Nanobody mutations at the interface with a plasmid stabilization protein

A leucine on a helix of the target, a plasmid stabilization protein, sits where two loops of the starting nanobody meet, with a CDR2 phenylalanine and a CDR3 leucine both resting against it. Any effect on binding described here may be plausible, but it is only a prediction, since structures and outcomes alike are computed rather than measured.

Target sequence: MSLTYQLTLNRDAIKFVAKQERAVQERIRKSLLGLTVRPPVGDIRPMKGYDKRFRLRVGSYRILFEINHQEQVIYILAIDNRGDIY

Starting nanobody: EVQLLESGGGEVQPGGSLRLSCAASGFTVGSSTMSWYRQAPGKQREWVSTIFSDGETRYAESVKGRFTISRDNAKNTLYLQMSSLRAEDTAVYYCAKAVWYRDSDTDGLILFEYWGQGTLVTVKP

Predicted starting complex, target first:
Amino acid sequence: MSLTYQLTLNRDAIKFVAKQERAVQERIRKSLLGLTVRPPVGDIRPMKGYDKRFRLRVGSYRILFEINHQEQVIYILAIDNRGDIY
Amino acid sequence: EVQLLESGGGEVQPGGSLRLSCAASGFTVGSSTMSWYRQAPGKQREWVSTIFSDGETRYAESVKGRFTISRDNAKNTLYLQMSSLRAEDTAVYYCAKAVWYRDSDTDGLILFEYWGQGTLVTVKP
């Protein structure tokens, strides 16, 4: 039985990653693993106006996510390139 | 079936060294993202180190410069070489494998980790 955080990408996030070059895909995947560890690793900033939403920066990419600590789940809401995530 | 078996734990003096092993079956270590975690009594599980499928390594600040993650693809085994051990390194150490799979209910992608049973490292006072 696993005790780690589960991380979920929705279909749109998966499609976004699939369009990137392999090196970018790998960099994003490595950075997403950092969100599942405690303490979390990466350039993480809270999102103003939201209690459980955060942004992770990966080079020019921004990853919007939510954390549910009780269920130990991280939801990837959107992935975008520099300034396109609102 | 994915199986992970840690070994190499034991008692050691401060400043000493140990090498932990994680024998794997059901998958290839050399093409996988693998991590070490540890959990001290009464504390949350803490990430220690990761080796990615391409061989890149990353370390928690608390162990950087003292611990080295590595693998032997011929033996399908992950290692953690620990040196300059301190009392705060006392913990059960776990090997883990990252897995990505498609969730048929949401058509999404899930990152999950398989864990071993752990091996105890005790650094004597």
């Amino acid at each position: 039985m696993s005790l780690t955080y589960q991380l979920t990408l929705n279909r749109d996030a998966i499609k976004f990653v699939a369009k990137q070059e392999r090196a970018v895909q790998e960099r994003i995947r490595k950075s997403l693993l950092g969100l599942t560890v405690r303490p979390p690793v990466g350039d993480i900033r809270p999102m103003k106006g939201y209690d459980k939403r955060f942004r992770l920066r990966v080079g020019s990419y921004r990853i919007l996510f939510e954390i549910n600590h009780q269920e130990q789940v991280i939801y990837i809401l959107a992935i975008d390139n520099r300034g396109d995530i609102y | 079936e994915v199986q992970l078996l840690e070994s190499g734990g034991g008692e050691v003096q401060p400043g000493g060294s140990l090498r932990l092993s994680c024998a794997a079956s059901g998958f290839t270590v050399g093409s996988s993202t693998m991590s070490w975690y540890r959990q001290a009594p009464g504390k949350q599980r803490e990430w220690v180190s990761t080796i990615f499928s391409d061989g890149e390594t990353r370390y928690a600040e608390s162990v950087k410069g003292r611990f080295t993650i590595s693998r032997d693809n011929a033996k399908n085994t992950l290692y953690l070489q620990m040196s300059s051990l301190r009392a705060e390194d006392t913990a059960v150490y776990y090997c883990a494998k990252a897995v990505w799979y498609r969730d048929s209910d949401t058509d999404g992608l899930i990152l999950f980790e398989y864990w071993g049973q752990g091996t105890l490292v005790t650094v004597k006072p």

Numbering is sequential along each chain, not an antibody scheme. That helix leucine is target L33, and its partners are binder F52 and L111. One turn away, target K30 forms salt bridges with binder D54 and E56. CDR3 runs along a target strand, pairing the backbones of binder L109 and L111 with target L9 and L7, while binder W100 lies between strand and helix. Each step mutates the template, meaning the best design so far, and is compared with it.

Step 1 is R102->G in CDR3, and the variant ranks lower. Binder R102 only grazes target I14, and the glycine version cannot be placed on the target with confidence. So light a contact explains little, though glycine may make the loop too flexible.

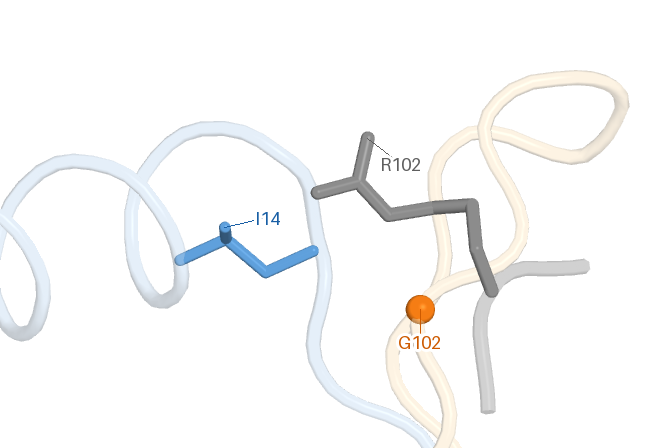
R102->G near target I14, with the old side chain in gray, the new one in orange and target residues in blue. Throughout, dashed lines are the polar contacts of just the one model drawn; only those that persist from model to model count as bonds in the text.

Step 2, E113->F in CDR3, is predicted to stabilize the complex. The glutamate lies against target T4 and hydrogen-bonds to it. Phenylalanine gives up that bond but still touches T4 and also reaches target L33. Covering this nonpolar side chain seems to outweigh the losses, which include binder W47's backbone bond to target R38 and its contact with target V41. F113 enters the template.

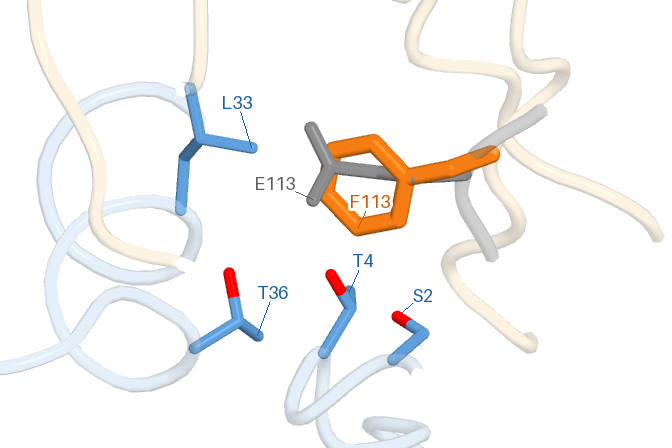
E113->F with target S2, T4, L33 and T36.

Step 3 combines D107->I and F113->L in CDR3, and the predicted effect is negative. In the template, D107 forms a salt bridge with target R11 and F113 covers target T4 and L33. The variant has no reliable binding geometry. Isoleucine cannot pair with a charge and leucine is smaller than phenylalanine, so either could be responsible.

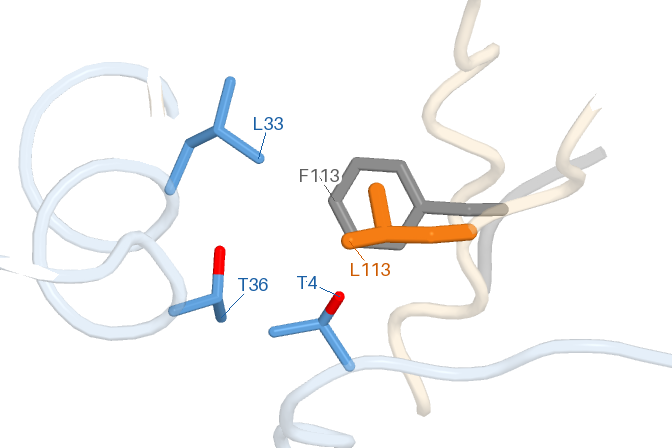
F113->L with target T4, L33 and T36.

With D54->G in CDR2 and L109->I in CDR3, step 4 ranks far lower. Glycine removes a salt bridge to target K30. Isoleucine replaces a leucine resting on target I14 and puts a branch next to the backbone that pairs with target L9. The model settles on no convincing arrangement, and the two effects cannot be separated.

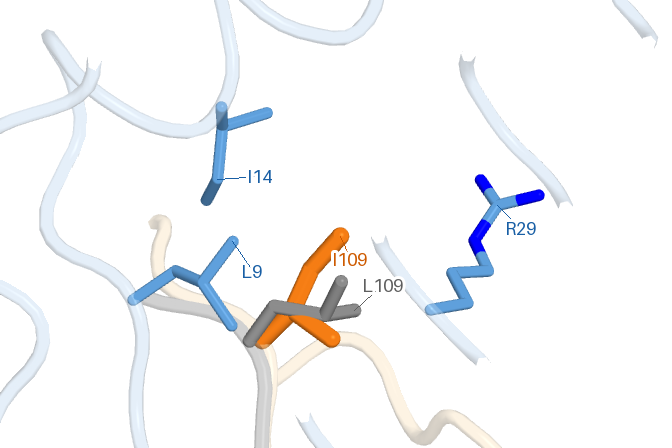
L109->I with target L9, I14 and R29.

Step 5 tries D107->G alone, and the modelled interaction is essentially unchanged. The salt bridge to target R11 goes, leaving glycine just brushing target R11 and I14, but binder T106 gains a backbone hydrogen bond to R11. One interaction plausibly makes up for the other. The template keeps D107.

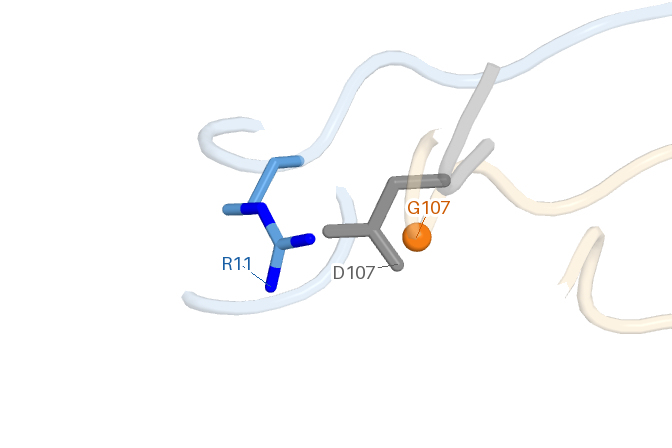
D107->G beside target R11.

Step 6, I110->V in CDR3, ranks about level with the template and is not carried forward. Isoleucine touches target Q6 and T8, whereas the shorter valine reaches only Q6. The contact with T8 appears to be worth little.

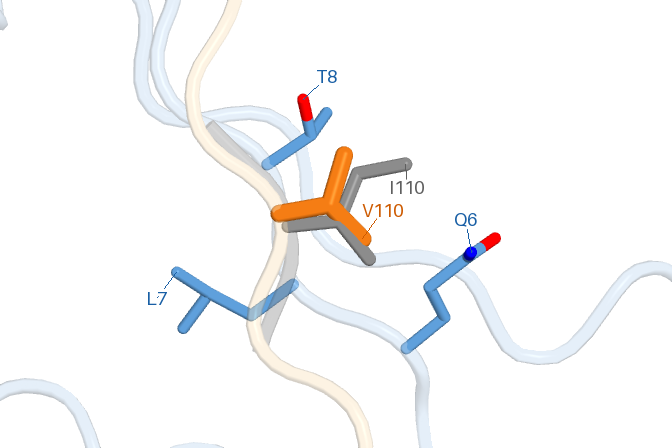
I110->V with target Q6, L7 and T8.

Step 7 pairs D107->G with G108->Y in CDR3, and the modelled interaction gets much stronger. Binder G108 hardly reaches target L9 and I14, while the tyrosine settles against target N10. The salt bridge to target R11 is again exchanged for the T106 backbone bond, and binder F113 picks up target T36. Since D107->G alone is neutral, the gain probably comes from the tyrosine, which supplies a broad surface where there was no side chain, although the neighbouring glycine may help it fit. Both mutations join the template.

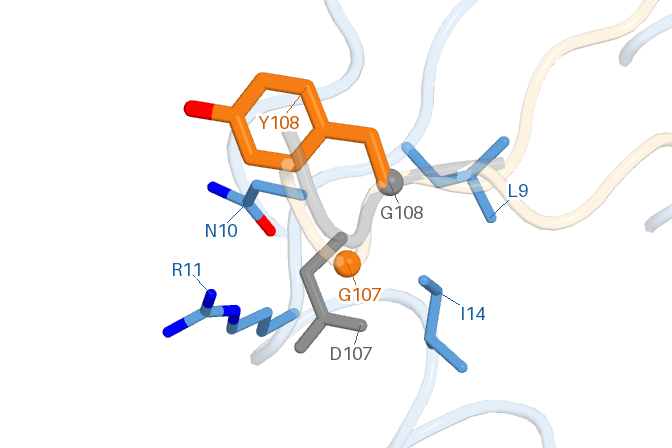
G108->Y and D107->G with target L9, N10, R11 and I14.

In step 8, L109->Y is predicted to destabilize the complex severely. Leucine contacts target L9 and I14. Tyrosine keeps the backbone bond to L9 and the contact with I14 but no longer packs against L9. Elsewhere, binder R102 leaves target I14, T106 loses its bond to target R11 and F113 comes off target T4, which suggests that the bulky ring displaces much of CDR3.

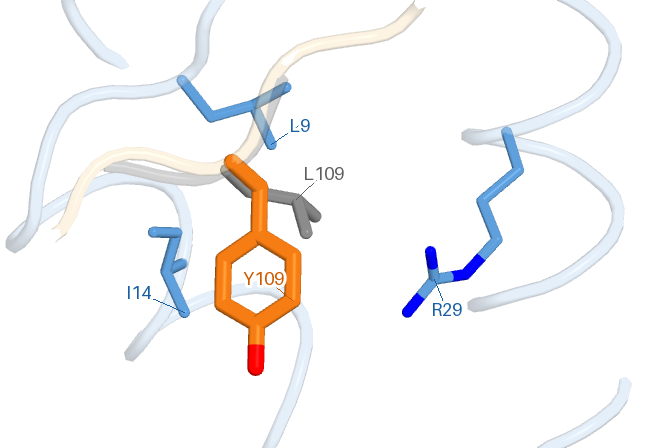
L109->Y with target L9, I14 and R29.

Step 9 makes F52->Q and D54->W in CDR2, with a strongly negative predicted effect. Binder F52 covers target K30 and L33, and D54 pairs with K30 while sitting close to the like charge of target E26. No trustworthy placement emerges for the variant. Any relief of that repulsion is presumably outweighed by the lost phenyl ring, the lost salt bridge or the bulk of tryptophan.

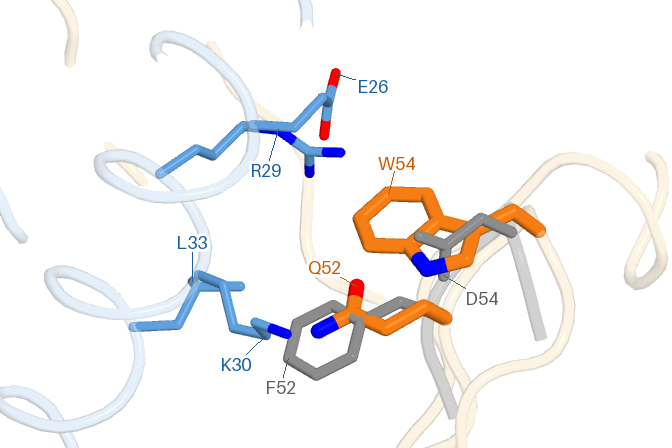
D54->W and F52->Q with target E26, R29, K30 and L33.

Step 10 is G107->A, and the modelled interaction gets weaker. Alanine makes fuller contact with target R11 than glycine does, but binder T106 loses its backbone bond to that arginine. That bond appears when position 107 is glycine, so it may need a backbone shape that glycine adopts more easily.

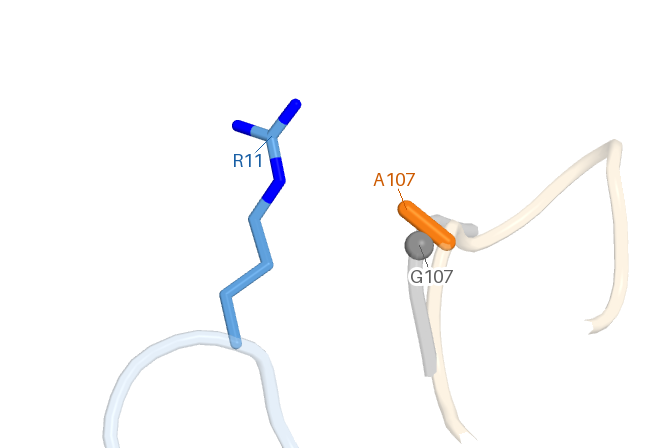
G107->A beside target R11.

Step 11, F52->E in CDR2 with W100->D in CDR3, ranks far below the template. Binder W100 nestles among target L7, L9, R29 and L32, and F52 lies over target K30 and L33. Where the variant would sit is uncertain. Acids might look like good partners for R29 and K30, but these sites are rich in leucine, and replacing large rings with charges probably costs both packing and hydration. Neither mutation is isolated here.

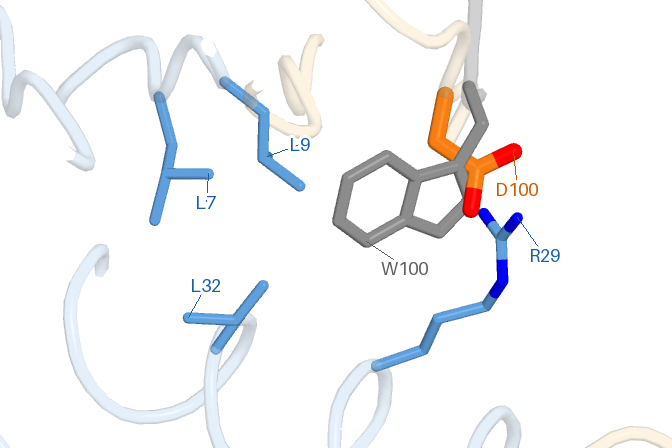
W100->D, laid onto the template's pose, with target L7, L9, R29 and L32.

For step 12, R102->I, the predicted effect is strongly negative. In this template the arginine rests against target I14, and isoleucine makes no lasting target contact. The long aliphatic stem of arginine may provide a reach that a short, branched side chain lacks, however hydrophobic it is.

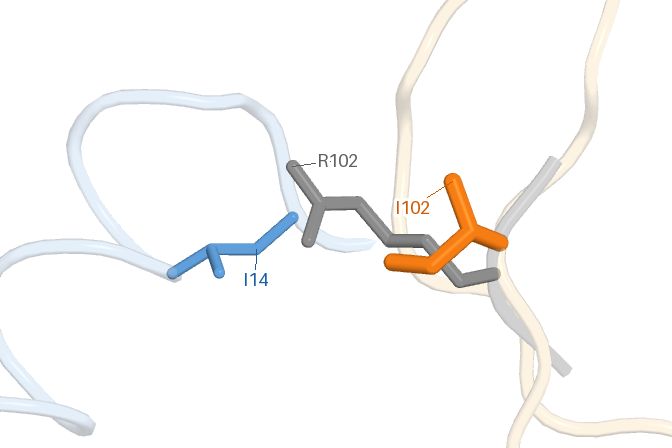
R102->I near target I14.

Step 13 brings F52->Y together with L109->Q, and the modelled interaction gets much weaker. Tyrosine stays on target K30 but loses target L33. Glutamine retains the backbone bond to target L9 and the contact with target I14, but not the packing against L9. Each mutation adds polarity and loses contact with a leucine side chain, so both may contribute.

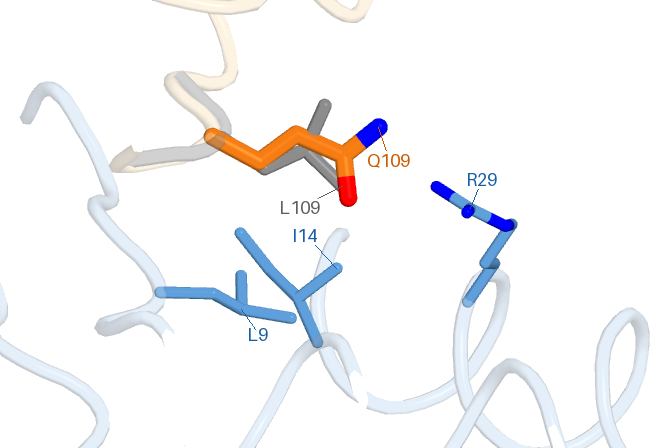
L109->Q with target L9, I14 and R29.

Step 14, F52->Y with T106->Y in CDR3, is predicted to destabilize the complex greatly. The original residues provide the contact with target K30 and L33 and the backbone bond to target R11. The variant's position is too uncertain to show what becomes of these. F52->Y recurs from step 13, but it is accompanied both times and cannot take the blame alone.

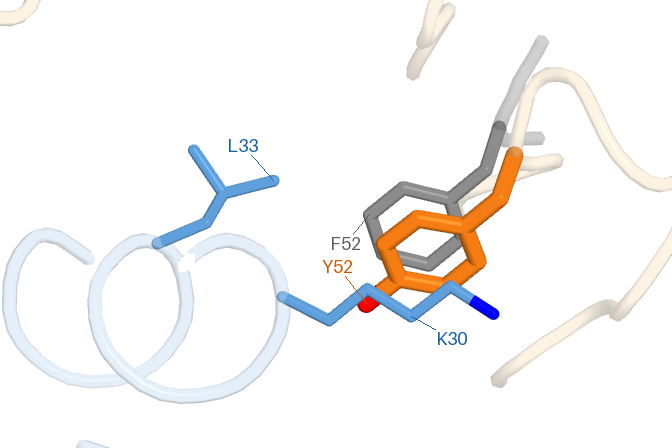
F52->Y with target K30 and L33.

In step 15, R102->Y and L109->R put the variant far lower in the ranking. Both original side chains touch target I14, and binder L109 also meets target L9. There is no dependable model of the new contacts. A charge at 109 seems poorly suited to this nonpolar patch, though the ring at 102 may hurt as well.

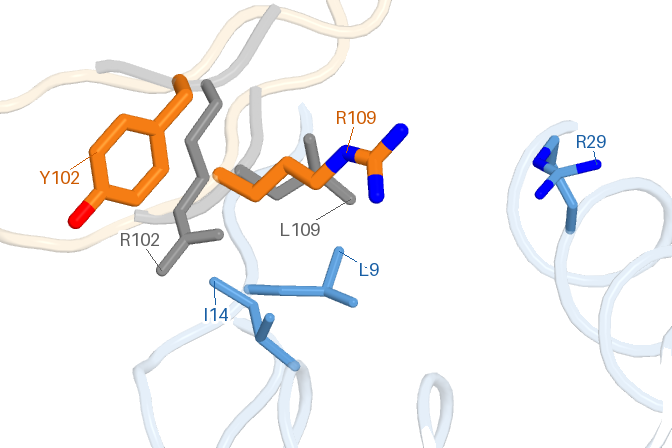
L109->R and R102->Y with target L9, I14 and R29.

Step 16 is F52->R alone, and the modelled interaction weakens sharply. No clear docking arrangement is found, but this time the loss belongs to position 52. Arginine would bring a positive charge next to target K30 and take the phenyl ring off target L33, both likely penalties.

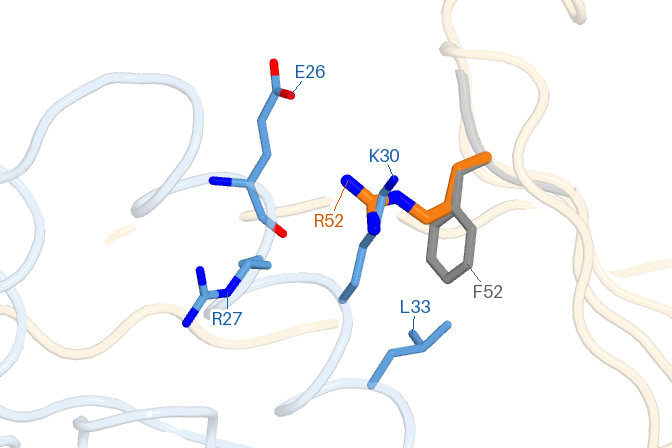
F52->R, laid onto the template's pose, with target E26, R27, K30 and L33.

Step 17, L109->H, has a large negative predicted effect. Histidine preserves the backbone bond to target L9 and still touches target I14, but the packing against L9 disappears, as does binder R102's contact with I14. Tyrosine and glutamine lose the same packing, which suggests that backbone pairing is not enough without leucine's fit against L9.

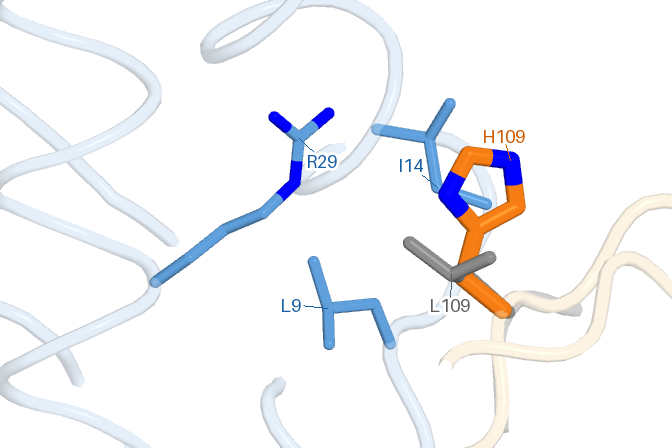
L109->H with target L9, I14 and R29.

Step 18 introduces A98->G and I110->T in CDR3 and is predicted to destabilize the complex. Alanine's faint contact with target L33 vanishes. Threonine stays against target Q6 and adds a hydrogen bond to target T8, while binder L111 stops packing against target L7. The new bond apparently does not repay the lost nonpolar contact, and either mutation could cause the shift.

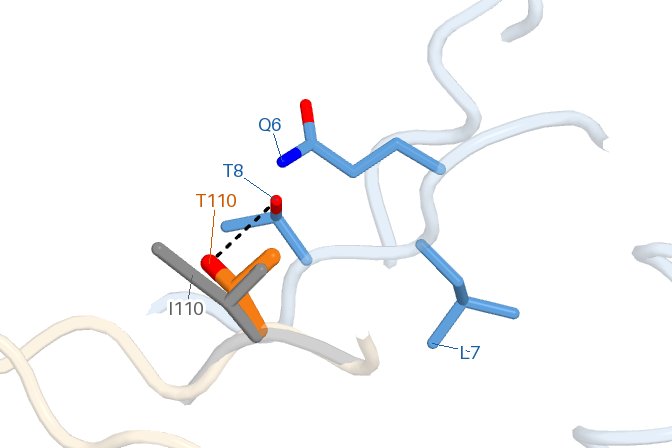
I110->T with target Q6, L7 and T8.

Step 19, S104->P with F112->T in CDR3, ranks higher. Neither serine nor proline at 104 holds a contact with the target. At 112, phenylalanine has none either, and threonine only skims target Q6. The contacts do not explain the gain. Proline may stiffen the loop, or threonine may favor an extended backbone, but neither is tested alone. Both enter the template.

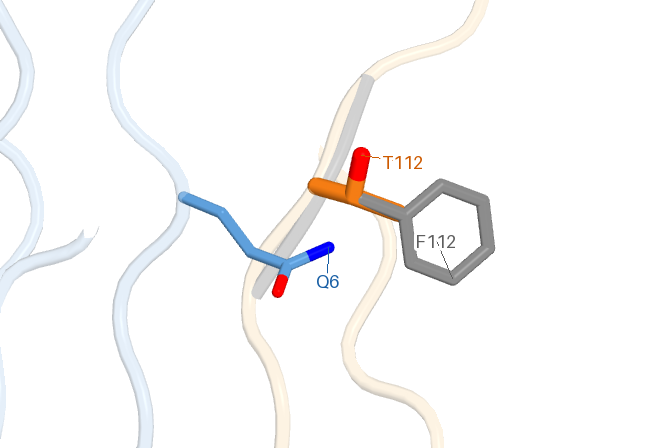
F112->T near target Q6.

That template is the best design of the series. It carries S104->P, D107->G, G108->Y, F112->T and E113->F and ranks far higher than the start, with an interface predicted at moderate confidence.

Final nanobody: EVQLLESGGGEVQPGGSLRLSCAASGFTVGSSTMSWYRQAPGKQREWVSTIFSDGETRYAESVKGRFTISRDNAKNTLYLQMSSLRAEDTAVYYCAKAVWYRDPDTGYLILTFYWGQGTLVTVKP

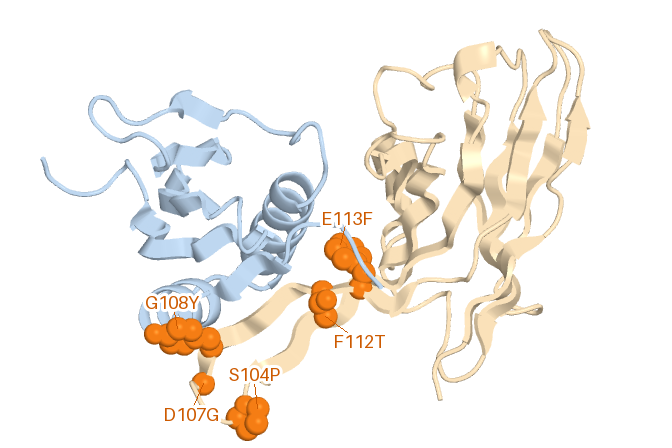
The whole final complex, with the target in pale blue, the binder in pale orange and the side chains that differ from the start as orange spheres.

Against this target, the predictions favor a CDR3 that pairs its backbone with target L7 and L9 and covers the nonpolar surface between strand and helix. In the binder, that means leucine at 109, which outranks every replacement tried, alongside L111 and the large ring of W100. They also favor phenylalanines at 52 and 113 around target L33, tyrosine at 108 against target L9, N10 and R11, and arginine at 102. Glycine does better than alanine at 107, apparently by permitting the T106 backbone bond, while 110 accepts isoleucine or valine. The best model also keeps binder D54 and E56 paired with target K30, and framework Y37, W47 and W115 over target T4, V37 and V41, although none of these is tested individually.

The predictions disfavor a positive charge at binder position 52, rings at 109, and glycine or isoleucine at 102. Combinations that put polar or charged side chains at 52, 100 or 109 also rank far lower. Where the contacts explain a predicted gain, it comes from adding a well-placed aromatic ring while leaving the hydrophobic centre of the interface intact.